Side-chain swaps in an antibody Fv against heat shock protein 15

The starting design is an antibody Fv modelled against the strands, adjoining loops and a helix of heat shock protein 15 from Pseudomonadota. All structures and outcomes here are computer predictions of binding, not measurements. Residues are numbered sequentially along each chain.

Target: MRLDKWLWAARFYKTRRLAVEAIEKHQVSVNGDNAKPARMIKIGDTLVIEKAGETFVIIIDDLSEVRGPAPKAQLLYHETEESLAKRLADREMRKLVHAPKPDKAPDKKDRQLLRKMRHSHE

Starting design: VH: QVQLVQSGAEVKKPGASVKVSCKGSGYIFKRHSIHWVRQAPGQRLEWIGEIFPFLLSIKYNQKFKGRVTLTVDISASTAYMELSSLRSEDTAVYYCARNQYGGSAGGGLDIWGQGTLVTVSS VL: DVVMTQSPLSLPVTPGEPASISCRSSQSVLYYKYHTYLNWYLQKPGQSPQLLIYGASNRYSGVPDRFSGSGSGTDFTLKISRVEAEDVGVYYCMQSVQDPRTFGQGTKVEIK

Computed backbone of the complex, before any changes:
């Protein structure tokens, strides 16, 4: 099954064109390799998807050529425990950056550190 | 060509530490976990742990009771394993190996380093 | 820990004949309902291990088609349809479903 169609069916992207664009920008890898939109994928493949400043490491559990509702789309894959833990930790760090106390802002050093933490996943 | 090249053999006394390096080439280093596996003379293979550079996630075999430390230098495409408080039973060939599927538990260890003999003797 | 038990531990074979190696796990190696995380490796004399089979039955790229893997649950088999001289060495099964990842004892295959 084609990678671009699967990403659309699994609801990682709203359209197949958006999935194609993300693949061509090297934001999606298959088993550690850069991929083409037409890459044939299978159950058990590992995808790394970089989207909206986050990294998802997922395993393909099933194939579908149709885009169903979100609960059915979520049955097509699962995220690794390590990937989910990393994303949750990164989200907690972003809350610290976005909500400084009213009478204090992070100093330059704190802002640099927090910025590095958000972008160090590359 | 994809390869892992390890540092040379080491002779150590009990209580010392050893640090083995593993340099990857021919692939996108950060996108594949590195596993460490050892083999004492005449014994089966024994898993030590894994590090996934992309997420900086680390797993250890609890047998080593915090004596092992796994690190990476992504810019140098190099993984390191440090084993401290060496004992005679730590005499083994130590291997690094990459996971074919990247950072998931899936797939096999498809590329292995040449091995590093560590001898612990008094 | 998941215990991996191989049988036989020593397997003398005549070139051109089939060989079969059994691997049994103390627990299921089924990961997340769908994926079987059972691998087979060959360690030739004086060499690093090399991957033969992953996911119980998938042949790794470049591995000759005389090698095949089968099984499910806790009982797995590696078959060599026609043993060649280059196939000598120690064969290991490995589970990667639980930490610590664990290997079988090894099966030494030699030419009679």

In heavy-chain CDR-H1, Arg31 lies against target Ser29 and Gly32 and hydrogen-bonds to Asn34, while heavy-chain His32 also meets Gly32. CDR-H2 spans the target strands and reaches the helix at Glu82, and CDR-H3 touches the loop at target Asn31. Light-chain CDR-L1 gathers Tyr31, Tyr32, Tyr34 and His35 around target Ile59, Asp61 and His78. This design is the initial running best.

The first candidate carries light-chain H35F, replacing a histidine that rests on target Ile59 and hydrogen-bonds to Asp61. The swap is predicted to be strongly deleterious, and the complex has no reliable modelled arrangement. Phenylalanine keeps a flat ring but lacks the ring nitrogens, so losing the bond to Asp61 is a likely cause.

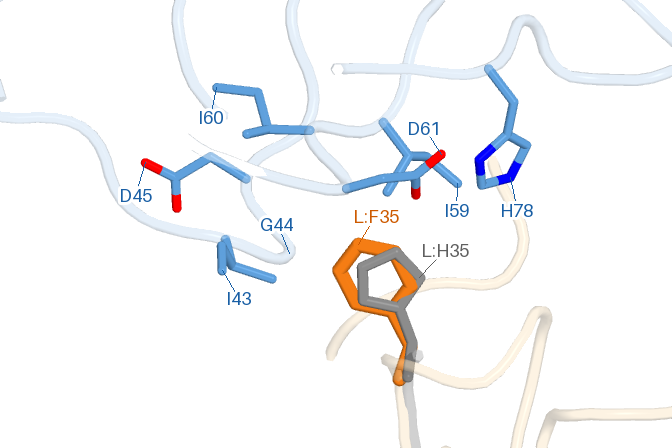
Light-chain H35F laid onto the earlier pose near target Ile59 and Asp61, with the old side chain gray, the new one orange and target residues blue. These views use one predicted model apiece and draw its polar contacts as dashes; the discussion ignores those that don't recur across predictions.

Heavy-chain I28S and S104H come together. Ile28 in CDR-H1 only grazes target Asn34, and Ser104 in CDR-H3 has no consistent partner. The candidate comes out far behind in the prediction, with its placement uncertain. Histidine may crowd the interface, or Ile28 may support its own loop, but the effects cannot be separated.

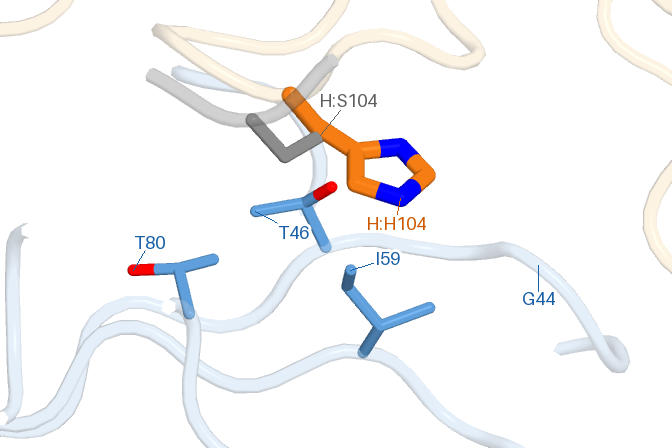
Heavy-chain S104H with target Gly44, Thr46, Ile59 and Thr80.

Light-chain H35G removes the side chain that meets target Ile59 and Asp61. The modelled interaction gets much weaker, and no dependable pose emerges. Glycine supplies neither the packing nor the side-chain hydrogen bond, and it may also loosen CDR-L1.

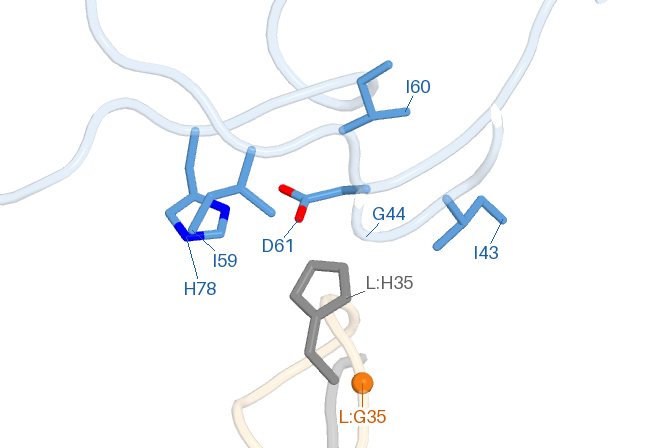
Light-chain H35G laid onto the earlier pose, with target Ile59, Asp61 and His78.

Light-chain Y32R replaces a tyrosine lying against target Asp61 and His78. The swap is predicted to be neutral and is not kept. Arginine retains the His78 contact but leaves Asp61, despite its complementary charge, while light-chain Tyr31 gains contact with His78. These changes may roughly cancel.

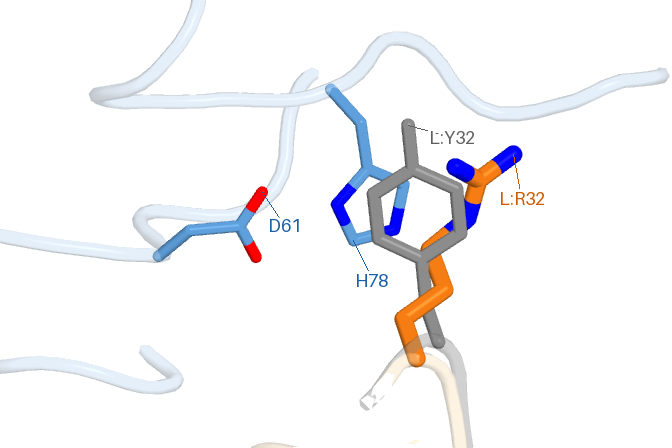
Light-chain Y32R beside target Asp61 and His78.

The next candidate pairs heavy-chain Y101T with light-chain H35L. The tyrosine touches target Asn31, and the histidine engages target Ile59 and Asp61. The predicted effect is strongly negative, and the new contacts cannot be assigned with confidence. Leucine cannot hydrogen-bond to Asp61, which fits the other His35 results, although shrinking Tyr101 may also contribute.

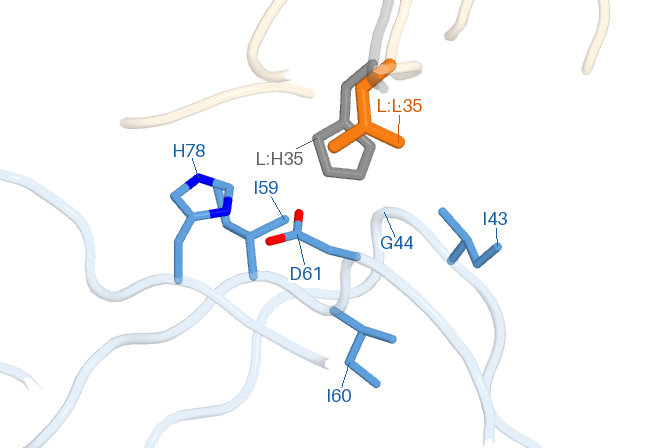
Light-chain H35L with target Ile59, Ile60 and Asp61.

Heavy-chain S57K lengthens a CDR-H2 residue that brushes target Glu82. It is predicted to impair binding severely, leaving the Fv without a well-defined position. A lysine near a glutamate looks attractive, but heavy-chain Lys59 already pairs with Glu82, and another long cation may crowd or repel it.

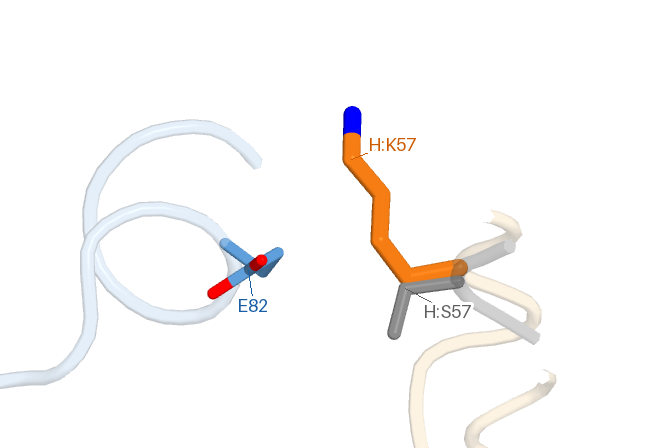
Heavy-chain S57K beside target Glu82.

Light-chain Y32D and Y34S replace tyrosines that both lie against target Asp61, with Tyr32 also reaching His78. This candidate falls far behind in the prediction and yields no trustworthy pose. Both swaps remove aromatic surface, and the new aspartate could repel Asp61. The share due to each is unknown.

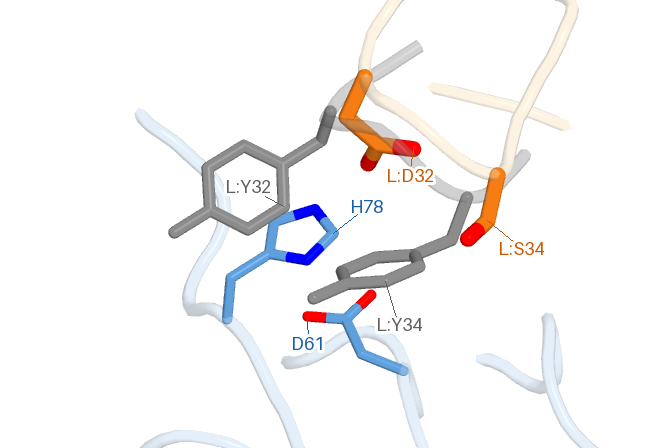
Light-chain Y32D and Y34S with target Asp61 and His78.

Heavy-chain K59Y replaces the lysine that lies along target Glu82 and forms a salt bridge with it. The modelled interaction becomes far weaker, with no reliable geometry, so the starting design remains the running best. Tyrosine is bulky and uncharged, which suggests that the charge pair helps hold CDR-H2 against the helix.

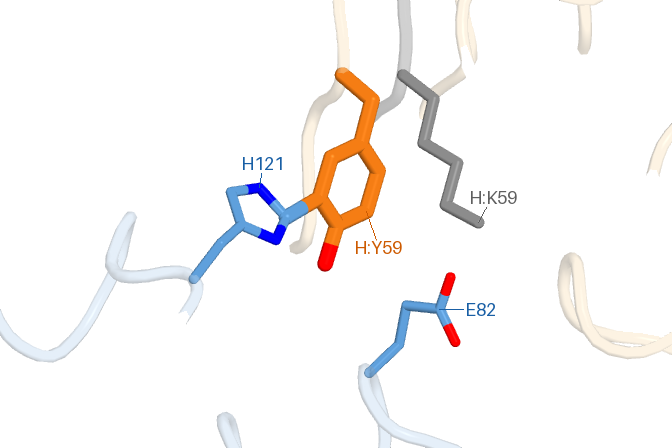
Heavy-chain K59Y with target Glu82 and His121.

Heavy-chain F54Q is combined with heavy-chain S104T. Phe54 covers target Val48, Glu50 and Thr55 on the strands, whereas Ser104 makes no persistent contact. The pair is predicted to be beneficial and enters the running best. Gln54 keeps the Val48 contact and hydrogen-bonds to Glu50, Thr104 grazes target Thr80, and heavy-chain Leu55 picks up target Thr55. An amide plausibly suits this partly charged patch better than a phenyl ring, but neither swap can be credited alone.

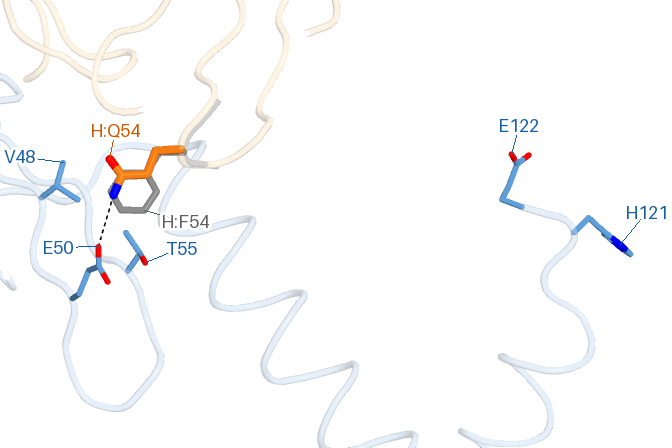
Heavy-chain F54Q with target Val48, Glu50 and Thr55.

Light-chain H35N and Y60A alter the histidine at target Ile59 and Asp61 and a CDR-L2 tyrosine with no regular target contact. Their predicted effect is strongly negative. Asn35 only skims target Gly44 and Ile59 and makes no bond to Asp61, light-chain Tyr34 loses its Asp61 contact, and Ala60 remains unengaged. Polarity alone seems insufficient to replace the reach and shape of histidine, although an indirect cost from Y60A is possible.

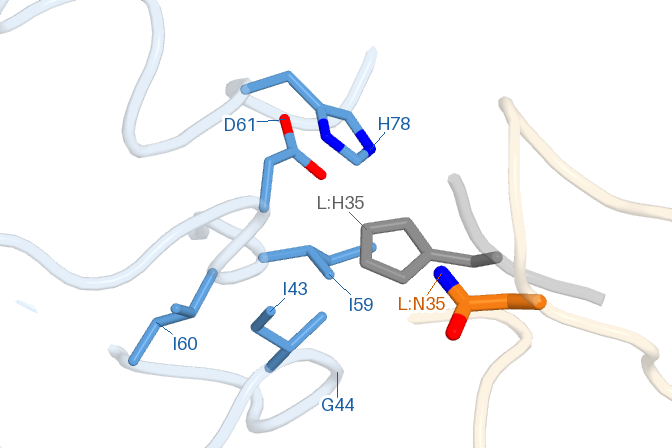
Light-chain H35N with target Gly44, Ile59 and Asp61.

Light-chain D99V changes a CDR-L3 aspartate that has no lasting contact with the target. The candidate comes out ahead in the prediction and becomes the running best. Valine has no such contact either, so the contacts do not explain the gain. Removing a negative charge from a binder facing an acidic patch might help, as might a shift in loop shape.

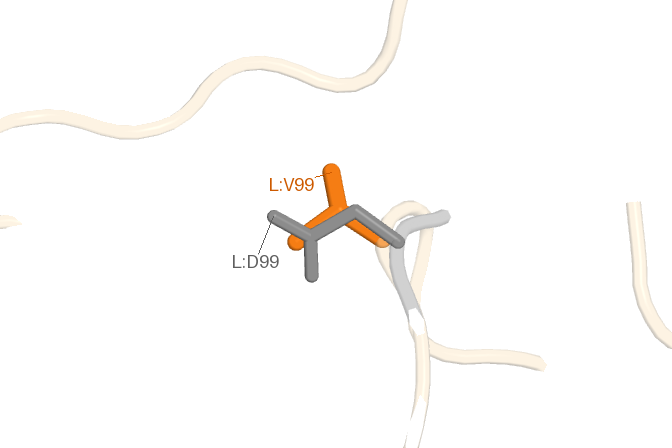
Light-chain D99V, with no target residue close enough to be drawn.

Heavy-chain H32L and L55W are tried together. His32 sits against target Gly32, and Leu55 fits between target Thr55 and Val57 on a strand and Glu82 and Ser83 on the helix. The combination is predicted to be highly deleterious, and no convincing arrangement is found. Tryptophan may be too large for that space, though the loss of His32 could matter too.

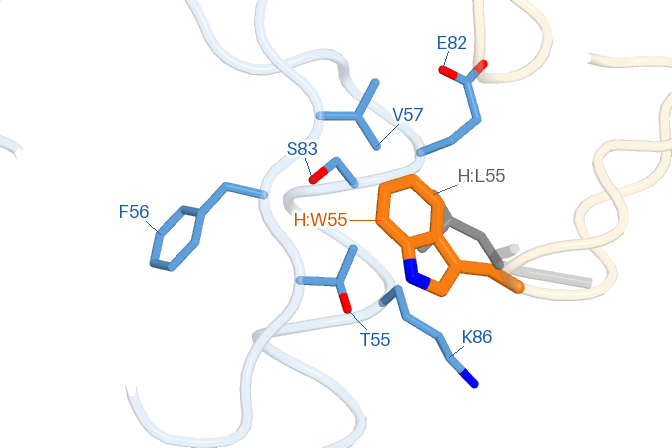
Heavy-chain L55W laid onto the earlier pose, with target Thr55, Val57, Glu82, Ser83 and Lys86.

Light-chain Y32R is now applied to the updated running best, where the tyrosine still meets target Asp61 and His78. The modelled interaction is about as strong as before, and tyrosine stays. Arginine again contacts only His78, and this time light-chain Tyr31 loses target Ile59. The position appears to tolerate another long side chain that can lie against His78.

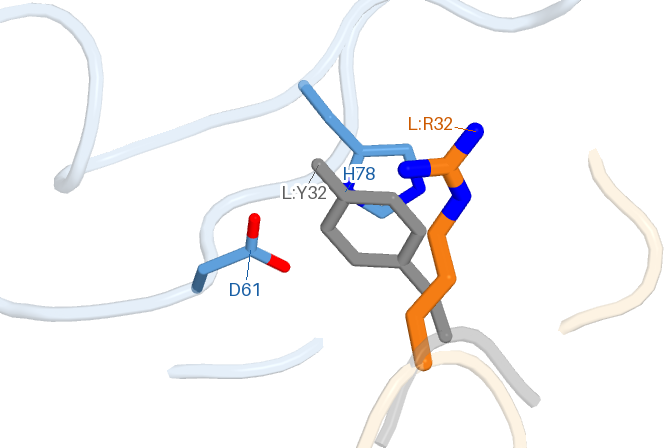
Light-chain Y32R with target Asp61 and His78.

Heavy-chain T104D accompanies light-chain Y34F. In the running best, Thr104 now hydrogen-bonds to target Thr46 and nestles against it and Ile59, while Tyr34 touches target Asp61. The swaps are predicted to impair binding greatly. Phe34 keeps its contact, but Asp104 bonds to target Thr80 instead, close to the like charge of Glu82. Heavy-chain Ala105 gains target Ile59, yet heavy-chain Leu55 loses Val57 and heavy-chain Tyr101 loses its contacts with target Lys42 and Gly44. Repulsion that displaces CDR-H3 is a plausible cause, although the missing Tyr34 hydroxyl is not tested separately.

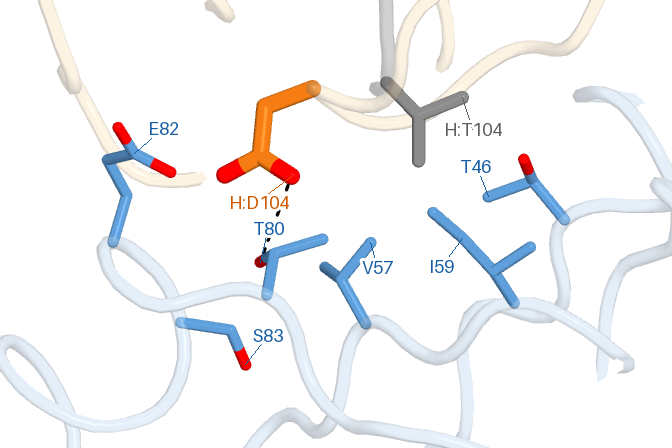
Heavy-chain T104D with target Thr46, Ile59, Thr80 and Glu82.

Heavy-chain Q100S shortens a CDR-H3 residue in marginal contact with target Asn31. This swap is predicted to improve binding and is carried forward. Serine touches Asn31 just as lightly, but the neighbouring heavy-chain Tyr101 gains contact with target Asp45. The benefit may be indirect, with the smaller residue letting the tyrosine settle against the target loop.

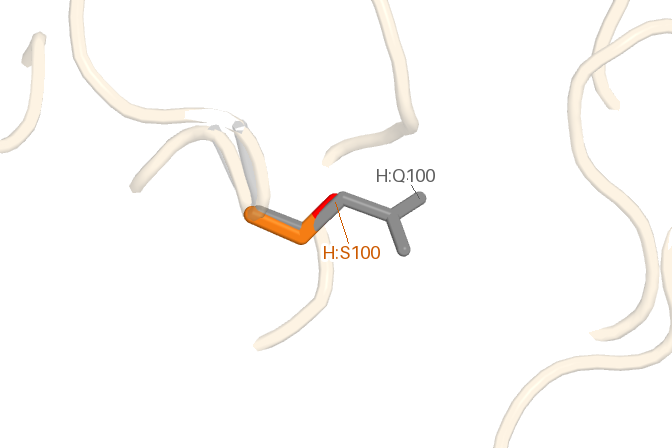
Heavy-chain Q100S, with no target residue near enough to be shown.

Heavy-chain S100T and Y101E change adjacent residues. Ser100 brushes target Asn31, while Tyr101 lies across target Asn31, Gly44 and Asp45 and hydrogen-bonds to Lys42. The modelled interaction gets weaker, and neither swap is kept. Thr100 retains the light contact, but Glu101 holds on only to Asn31 and brings its negative charge near Asp45. Lost ring packing and charge repulsion are likely reasons, though a contribution from threonine cannot be excluded.

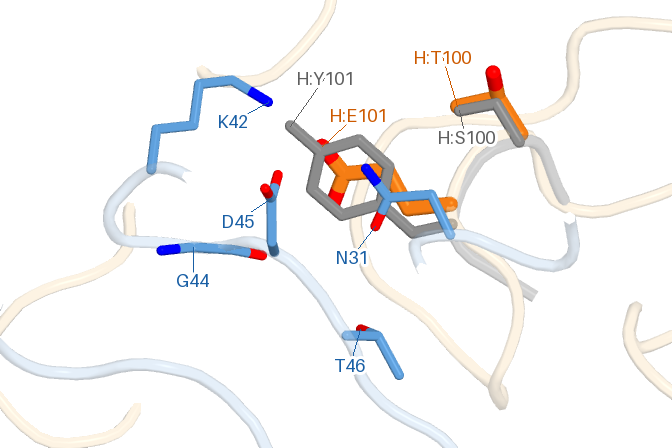
Heavy-chain Y101E and S100T with target Asn31, Lys42, Gly44 and Asp45.

The best design overall carries heavy-chain F54Q, Q100S and S104T with light-chain D99V. It comes out far ahead of the starting design in the prediction, and its interface is modelled with confidence.

Final design: VH: QVQLVQSGAEVKKPGASVKVSCKGSGYIFKRHSIHWVRQAPGQRLEWIGEIFPQLLSIKYNQKFKGRVTLTVDISASTAYMELSSLRSEDTAVYYCARNSYGGTAGGGLDIWGQGTLVTVSS VL: DVVMTQSPLSLPVTPGEPASISCRSSQSVLYYKYHTYLNWYLQKPGQSPQLLIYGASNRYSGVPDRFSGSGSGTDFTLKISRVEAEDVGVYYCMQSVQVPRTFGQGTKVEIK

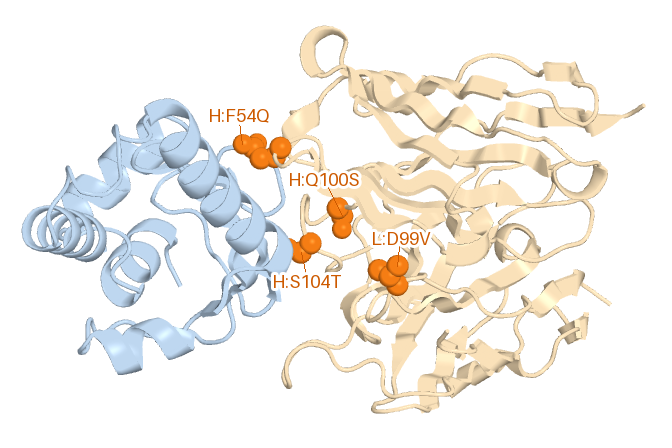
The whole final complex, with the target pale blue, the binder pale orange and side chains that differ from the start as orange spheres.

Against this target, the predictions favor a binder that meets the acidic residues with well-fitted polar partners. Light-chain position 35 is best served by histidine, which combines packing on target Ile59 with a hydrogen bond to Asp61, surrounded by light-chain Tyr31, Tyr32 and Tyr34. Arginine is tolerated in place of Tyr32. At the helix, heavy-chain Lys59 pairs with target Glu82 beside a small heavy-chain Ser57, and heavy-chain Leu55 bridges target Val57 and the helix. In the final model, heavy-chain Arg31 forms a salt bridge with target Glu50, and heavy-chain Gln54 rests on Thr55, so its earlier bond to Glu50 is not a fixed feature.

In heavy-chain CDR-H3, the predictions favor a small residue at 100, tyrosine at 101 against the target loop from Lys42 to Asp45, and threonine at 104 against target Thr46 and Ile59. They disfavor replacing light-chain His35 or heavy-chain Lys59, or adding lysine at heavy-chain 57. With less certainty, because the evidence comes from paired swaps, they also argue against tryptophan at heavy-chain 55 and against acidic side chains near target Asp45, Asp61 or Glu82.